# Editing a minibinder against TorS

Our target was the TMAO reductase system sensor TorS from Thalassobacter.

Target sequence: MIDWDRVAELRDEIGAEDLATVIEMFLEEVAEKLQEVMDGSSKAALSEDMHFLRSSALNIGFLKLAEMCAAVEEKAGVGHLNADIAAISACYEASAKELREHEGIRAA

Starting binder sequence: SREEMYRLAMRLGRNPKDKEALEELKKLYEEYFKENPGVSEDAKKFHKKAMDVVESGEMTKEVVEKLLKEIKKLKGEVVLDPLRLILSVAKNN

Predicted complex (target, then binder):
């Protein structure tokens, strides 16, 4: 799910005052990319989009999301990925909800 | 702005070859230093060193980790926070 050690590392590196702002910027990037993939408007290859999502997920500690993105990246070019993309979107929503509701983030 | 610098830092940490992000961050730092002449010389030296490394494209794991150790000695220099983010993102790529 969430690598809280990574979240704490990010907080230590950039400062508690800006942690929530930086996290929201990563979340915004992930949500925007996911929307582009899901509605077919992305101009990048699916493997490139999954690589971007995995990288952004790792930076905010979304380990489950990163694993799912890596699996889809490896399967890019094989059909039947619509269910995988829907599962990635659901994982993002659950992970984002958990992170935003965490006491250390909400209090910031 | 600080938010704008953070967005550029995220781009550069993921892709140090993003020349557009690099040039815009350079511009924002030049404006910051002009408006804030009291920034310590140590912070300015680190800023120059780090930006040169990013511009070179030689953001290896070894180089990134070395810079992260160096910037820890400058804790409290908030002007360097966008660079901390660049290095943190690059480390996790």
């Amino acid at each position: 799910m969430i690598d809280w050690d990574r979240v704490a590392e990010l907080r230590d590196e950039i400062g508690a005052e800006d942690l929530a702002t930086v996290i929201e910027m990563f979340l915004e990037e992930v949500a925007e990319k996911l929307q582009e993939v899901m509605d077919g408007s992305s101009k990048a290859a699916l493997s490139e989009d999954m690589h971007f999502l995995r990288s952004s997920a790792l930076n905010i500690g979304f380990l489950k999301l990163a694993e799912m993105c890596a699996a889809v990246e490896e399967k890019a070019g094989v059909g039947h990925l619509n269910a995988d993309i829907a599962a990635i979107s659901a994982c993002y929503e659950a992970s984002a909800k958990e992170l935003r509701e965490h006491e250390g983030i909400r209090a910031a | 702005s600080r938010e704008e610098m953070y967005r550029l830092a995220m781009r550069l940490g993921r892709n140090p070859k993003d020349k557009e992000a690099l040039e815009e961050l350079k511009k924002l730092y030049e404006e910051y230093f002009k408006e804030n002449p009291g920034v310590s010389e140590d912070a300015k030296k680190f800023h120059k060193k780090a930006m040169d490394v990013v511009e070179s494209g030689e953001m290896t794991k070894e180089v990134v980790e070395k810079l992260l150790k160096e910037i820890k000695k400058l804790k409290g220099e908030v002007v360097l926070d966008p660079l901390r983010l660049i290095l943190s993102v690059a480390k996790n790529n």

Every structure and outcome here came from computation, and none from measurement.

## Mutant 1

We began with Arg7→Tyr in the binder's helix 1 and Asp81→Gln in helix 5, which together were predicted to destabilize the complex severely. Arg7 had lain against target Met25 and formed a salt bridge with target Glu28, while Asp81 had sat near the like charge of target Asp18. Losing the bridge may have outweighed any relief from repulsion, but the mutant could not be placed reliably on the target. The starting design remained our template.

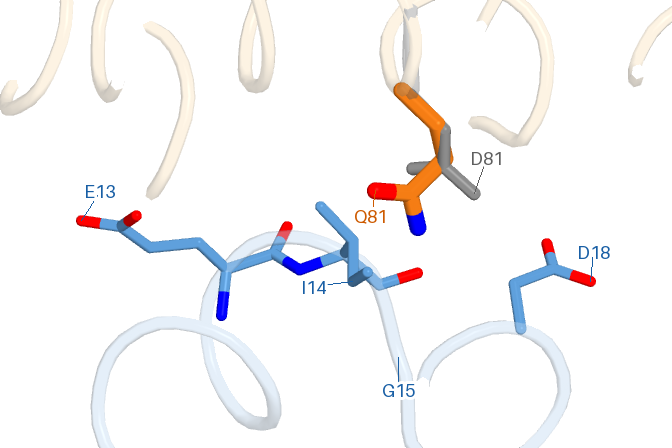
Asp81→Gln, laid onto the template's pose near target Glu13, Ile14 and Asp18, with the old side chain gray, the new one orange and target residues blue. These views use one predicted model apiece and draw its polar contacts as dashes; the discussion ignores those that don't recur across predictions.

## Mutant 2

Tyr6→Met, in helix 1, left predicted binding about unchanged. The tyrosine had hydrogen-bonded to target Asp18 and packed against target Asp18, Val22 and Met25; methionine kept only Met25. New contacts elsewhere, including a salt bridge from binder Lys72 to target Asp12, may have compensated. The edit was not kept.

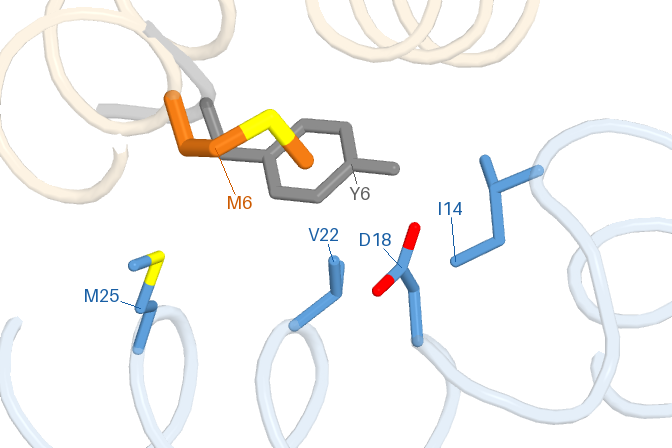
Tyr6→Met beside target Ile14, Asp18, Val22 and Met25.

## Mutant 3

With Arg2→His and Met10→Ile, both in helix 1, binding was expected to stay level with the template. Histidine gave up the salt bridge to target Asp18. Isoleucine no longer reached target Glu29 but still covered target Met25 and Phe26, suggesting that the hydrophobic contacts were the useful ones at binder position 10. The template stood.

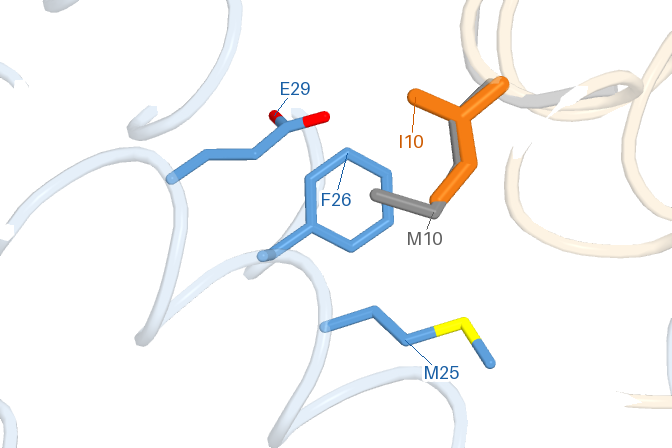
Met10→Ile beside target Met25, Phe26 and Glu29.

## Mutant 4

Next came Tyr6→Phe and Arg7→Tyr in helix 1, with Lys91→Tyr and Asn92→Ser in helix 5. The prediction: strongly affinity-reducing. These edits removed the groups that had bonded to target Asp18, Glu28, Glu9 and Glu13, plausibly a poor trade against so acidic a surface. No dependable pose emerged to test that idea, and the mutant was dropped.

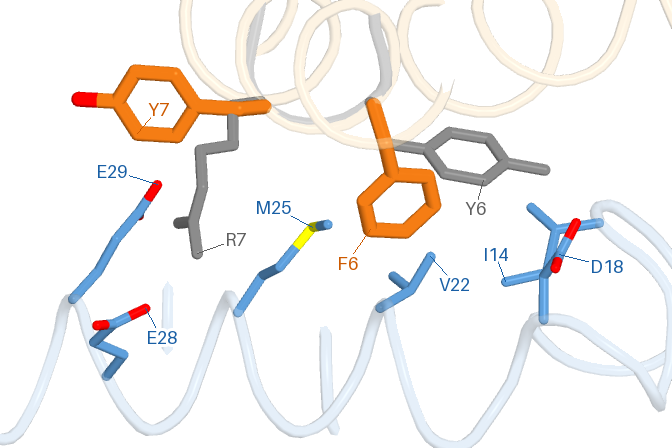
Tyr6→Phe and Arg7→Tyr, laid onto the template's pose near target Asp18, Val22, Met25 and Glu28.

## Mutant 5

Arg2→His and Met10→Phe, with Asn92→Gly and Asn93→His at the binder's C-terminus, left the modelled complex about as stable as before. Phe10 matched methionine's packing on target Met25, Phe26 and Glu29, and His93 preserved a hydrogen bond to target Ser55. Gly92, like the asparagine, only grazed the target. Once again Arg2's salt bridge vanished at no net cost. Nothing was carried forward.

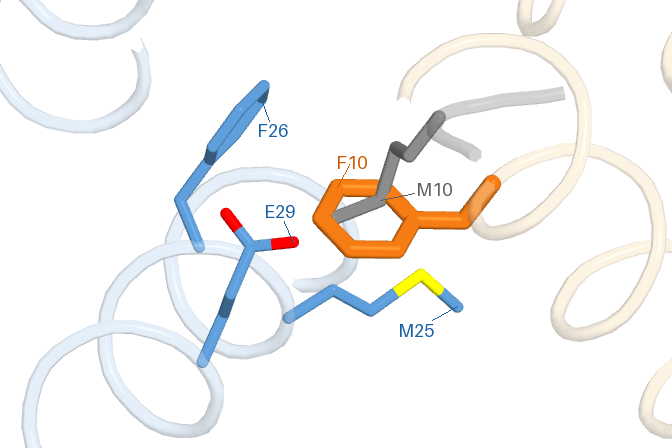
Met10→Phe beside target Met25, Phe26 and Glu29.

## Mutant 6

Glu3→Lys, Met10→Ile and Arg14→His in helix 1, together with Asp81→Pro in helix 5, strengthened predicted binding. Lys3 extended its position's packing from target Met25 to Thr21, and Ile10 held target Met25 and Phe26. His14 replaced a salt bridge to target Glu29 with a hydrogen bond and packing, while staying against target Phe52. Pro81 rested on target Ile14 and removed a negative charge near target Asp18.

Farther along, binder Asn92 engaged target Ser55, Leu58 and Asn59, although binder Lys91 lost its bridge to target Glu9. Shedding two carboxylates probably suited this acidic site, but we cannot credit any single edit. All four entered the template.

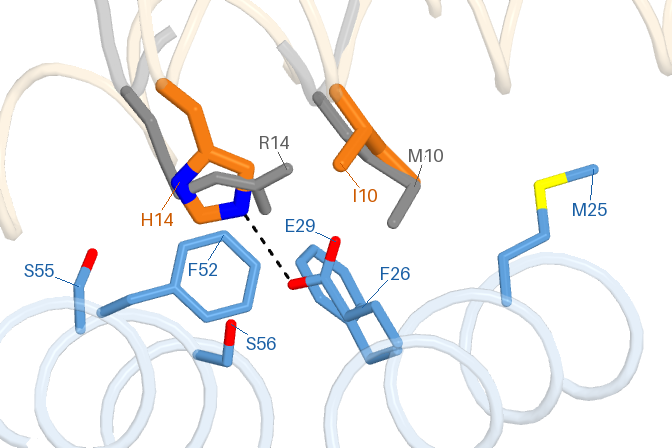
Arg14→His and Met10→Ile beside target Met25, Phe26, Glu29 and Phe52.

## Mutant 7

With Arg2→Gln in helix 1 and Ser88→Val in helix 5, binding was expected to fall far below the new template. Glutamine lost the bridge to target Asp18, and valine put a nonpolar group against target Glu13, where serine had made a hydrogen bond. Binder Tyr6 also lost its hold on target Asp18. Since Arg2 had seemed replaceable earlier, valine was the likelier cause. Neither edit was kept.

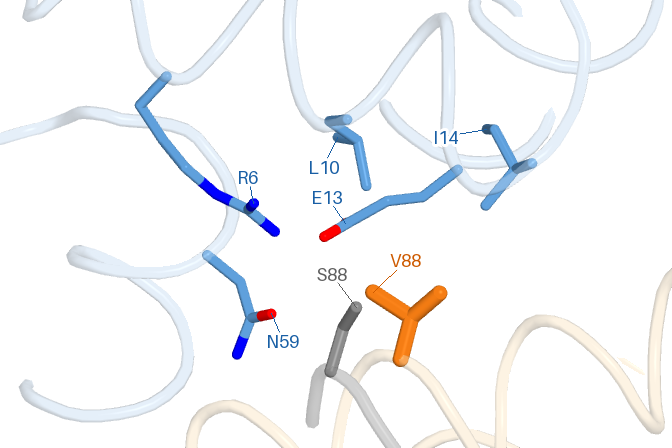
Ser88→Val beside target Arg6, Leu10, Glu13 and Asn59.

## Mutant 8

This mutant combined Lys3→Arg, Arg7→Lys, Leu85→Glu and Asn93→Thr. The computed verdict: sharply affinity-reducing. Leu85, in helix 5, had nestled against target Val22 and Phe26, and burying a carboxylate among such hydrophobic residues is usually costly. That remains an inference, because four things changed and the mutant's placement was uncertain. The template stayed.

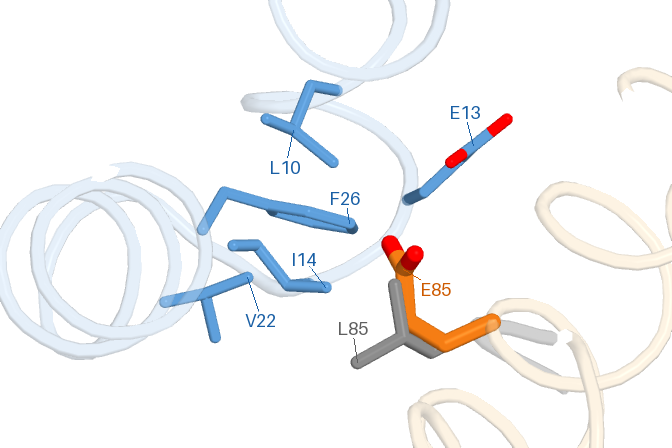
Leu85→Glu beside target Leu10, Ile14, Val22 and Phe26.

## Mutant 9

The predicted outcome of Lys3→Arg, Tyr6→Phe, Ile10→Met and Leu85→Tyr was a much less stable complex. Met10 regained target Glu29, but Arg3 lost target Thr21, and Phe6 lacked the hydroxyl for bonding to target Asp18 and the backbone of target Ile14. Tyr85 merely brushed the patch where leucine had packed, perhaps because it was too bulky. The binder shifted, loosening its Asn92 contacts, and the edits were discarded.

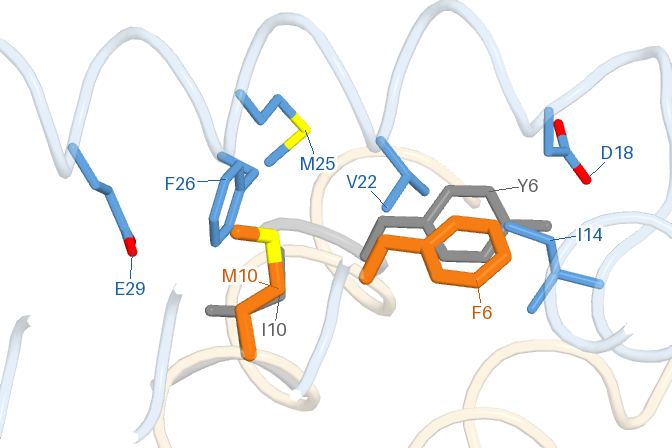
Tyr6→Phe and Ile10→Met beside target Ile14, Asp18, Met25 and Phe26.

## Mutant 10

Ile86→Leu, in helix 5, strengthened binding in the model. Neither residue touched the target consistently, so direct contacts did not explain it. Leucine favors helices more than isoleucine does and may have adjusted the binder's own packing: binder His14 now reached target Ser56, and binder Val89 reached target Asn59. Leu86 joined the template.

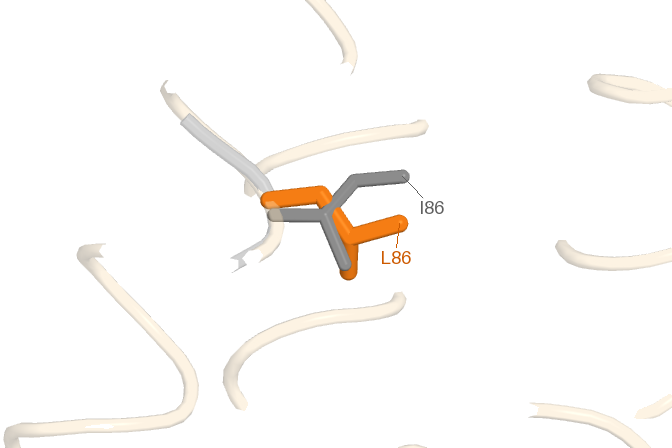
Ile86→Leu, with no target residue close enough to be drawn.

## Mutant 11

With Lys66→Glu and Leu68→Lys, both in helix 4, binding was expected to increase over the template. Neither original residue had made a lasting contact with the target, and Glu66 made none either. Lys68, however, formed a salt bridge with target Glu13. That charge pair was the likely source of the gain, though it was never tested alone. Both edits were carried forward.

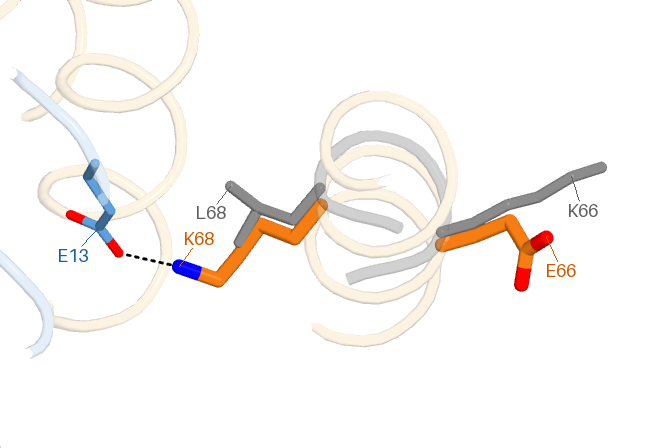
Leu68→Lys and Lys66→Glu, shown with target Glu13.

## Mutant 12

For Ser88→Phe, in helix 5, the prediction read: affinity-reducing. The ring packed against target Arg6, Glu9, Leu10 and Asn59, but serine's hydrogen bond to target Glu13 was gone. Notice the neighbors, too: binder Val89 lost target Asn59, and binder Asn92 lost target Ser55 and Leu58. The larger side chain apparently displaced better contacts than it made, so serine stayed.

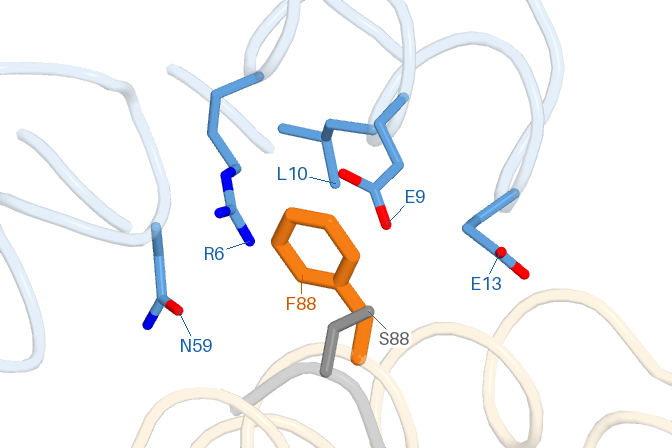
Ser88→Phe beside target Arg6, Glu9, Leu10, Glu13 and Asn59.

## Mutant 13

Back in helix 1, Tyr6→Ile destabilized the predicted complex. Isoleucine kept the packing on target Ile14, Asp18, Val22 and Met25, but lost the hydrogen bonds to Asp18 and the Ile14 backbone. Binder Arg7's bridge to target Glu28 also disappeared. Why had methionine been tolerated earlier? Perhaps tyrosine contributed less in the starting design, where it lacked that backbone bond. The template kept Tyr6.

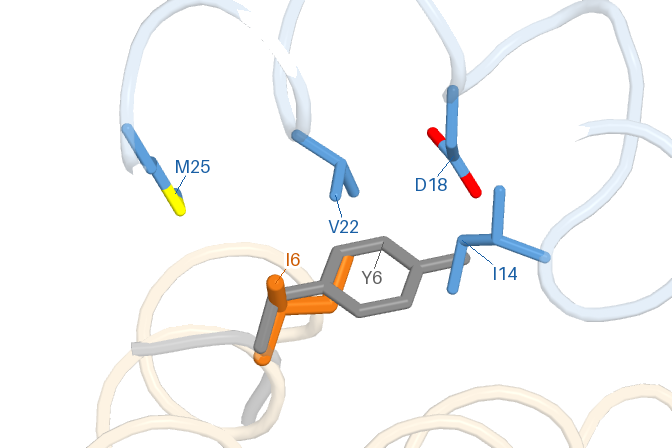
Tyr6→Ile beside target Ile14, Asp18, Val22 and Met25.

## Mutant 14

Pro81→Ala and Asn92→Ala, both in helix 5, weakened computed binding. Ala81 still touched target Ile14. Ala92 packed against target Ser55 and Leu58, but the hydrogen bond to target Asn59 and the backbone hydrogen bond with Ser55 were lost. This pointed toward binder position 92, where glycine had been tolerated before those bonds formed. Both edits were set aside.

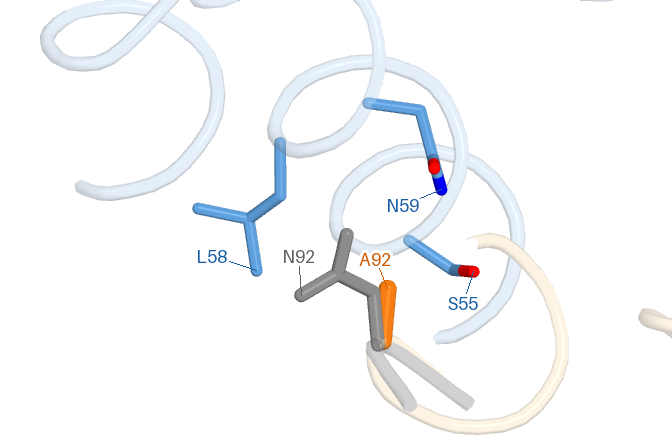
Asn92→Ala beside target Ser55, Leu58 and Asn59.

## Mutant 15

With His14→Asn alone, in helix 1, binding was expected to drop steeply. Histidine had hydrogen-bonded to target Glu29 and packed against target Glu29, Phe52 and Ser56; the smaller asparagine retained only Phe52. The original arginine had also engaged Glu29, so reaching that carboxylate seemed to matter more than simply being polar. His14 stayed.

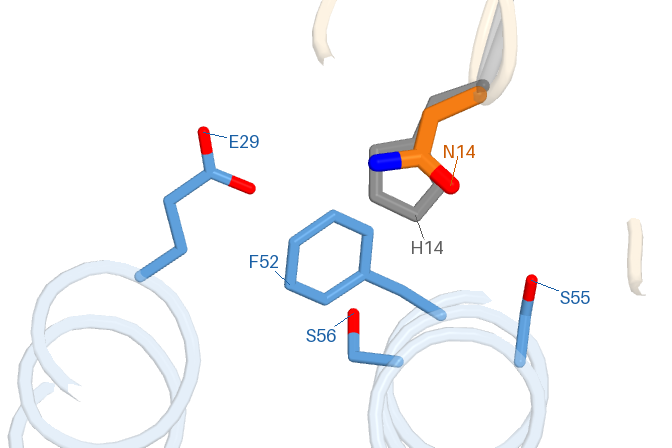
His14→Asn beside target Glu29, Phe52, Ser55 and Ser56.

## Mutant 16

Ile10→Thr, Lys68→Arg, Arg84→Lys and Asn93→Phe came together. The modelled effect: strongly affinity-reducing. Arg68 and Lys84 maintained their positions' contacts with target Glu13, Arg68 added a bridge to target Glu9, and Phe93 engaged target His51 and Ser55. But the small, polar Thr10 scarcely reached target Met25 and Phe26, and binder His14 lost target Glu29. The losses along helix 1 probably outweighed the gains, and the template was retained.

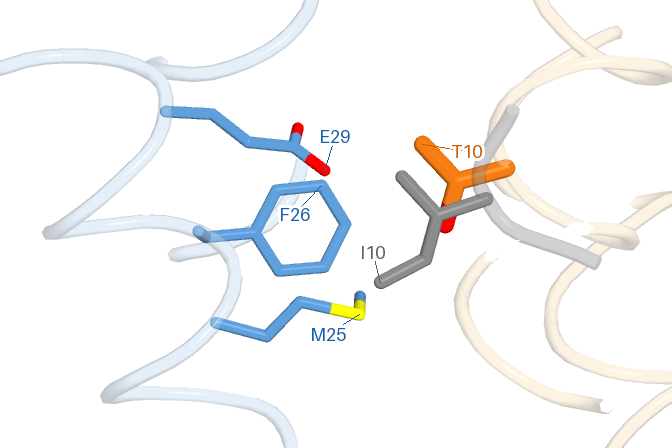
Ile10→Thr beside target Met25, Phe26 and Glu29.

## Mutant 17

Tyr6→Val, His14→Ile, Leu85→Ile and Asn92→Thr were predicted to destabilize the complex greatly. Val6 held only target Met25, binder Ile14 lost target Glu29, and Ile85 exchanged target Phe26 for target Ile14. Thr92 kept the hydrogen bond to target Asn59 but not the one to Ser55, and the whole binder moved. Four β-branched residues may also have strained the helices, so we cannot single out a cause. None was adopted.

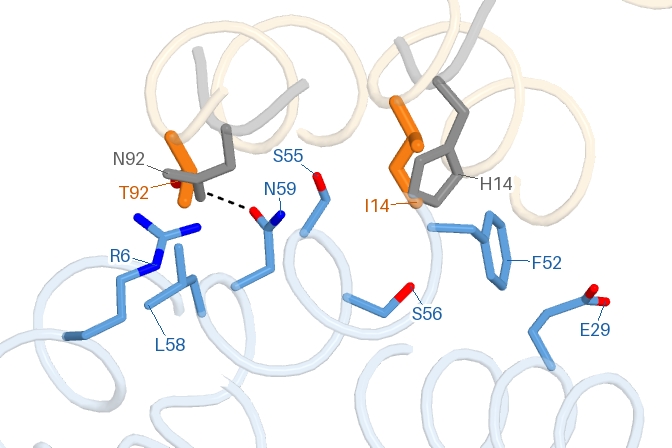
His14→Ile and Asn92→Thr beside target Glu29, Phe52, Ser55, Leu58 and Asn59.

## Mutant 18

Lys3→Arg and Asn92→Thr weakened predicted binding by a wide margin. Arg3 kept target Met25 but lost Thr21, while Thr92 gave up asparagine's contacts with target Ser55, Leu58 and Asn59. Binder Lys68 also lost its bridge to target Glu13. Threonine may have been too short to replace the amide reliably, although neither edit was isolated. The template was unchanged.

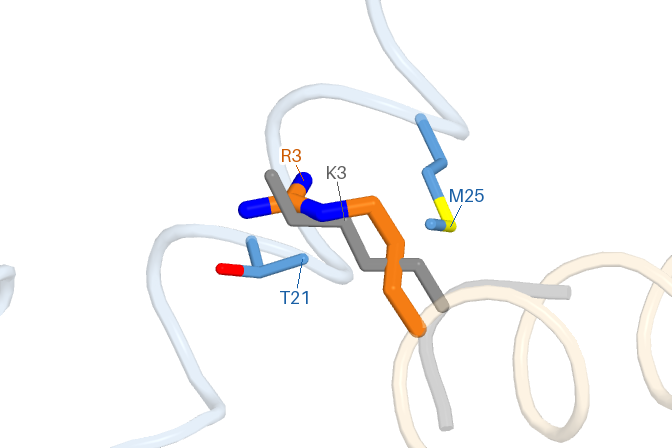
Lys3→Arg beside target Thr21 and Met25.

## The final design

The best design overall was mutant 11, with a confidently modelled interface and far better predicted binding than the start. It carried Glu3→Lys, Met10→Ile, Arg14→His, Lys66→Glu, Leu68→Lys, Asp81→Pro and Ile86→Leu.

Final binder sequence: SRKEMYRLAIRLGHNPKDKEALEELKKLYEEYFKENPGVSEDAKKFHKKAMDVVESGEMTKEVVEELKKEIKKLKGEVVLPPLRLLLSVAKNN

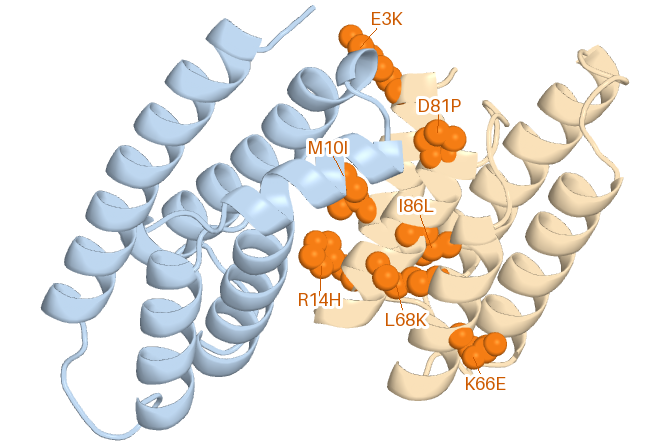
The whole final complex, with the target pale blue, the binder pale orange and side chains that differ from the start as orange spheres.

## What this target wants from a binder

So what should we take away? First, the predictions favored hydrophobic cover for target Val22, Met25 and Phe26, supplied by binder Ile10, Leu85 and Val89. Methionine and phenylalanine also appeared acceptable at position 10, while Lys3 and Pro81 added packing nearby.

Second, they favored well-placed hydrogen bonds: binder Tyr6 to target Asp18 and the Ile14 backbone, binder His14 to target Glu29, binder Ser88 to target Glu13, and binder Asn92 to target Ser55 and Asn59. Positive partners for the target's acids fitted too, with binder Lys68 facing Glu13 and binder Arg7 facing Glu28.

Finally, single edits argued against isoleucine at binder position 6, asparagine at 14 and a bulky ring at 88. Combined edits argued, less certainly, against tyrosine at 7, a small polar residue at 10, charge or extra bulk at 85, and shortening Asn92 once it was engaged. Where a mutant disturbed these packing and hydrogen-bonding anchors, new contacts elsewhere seldom restored predicted binding.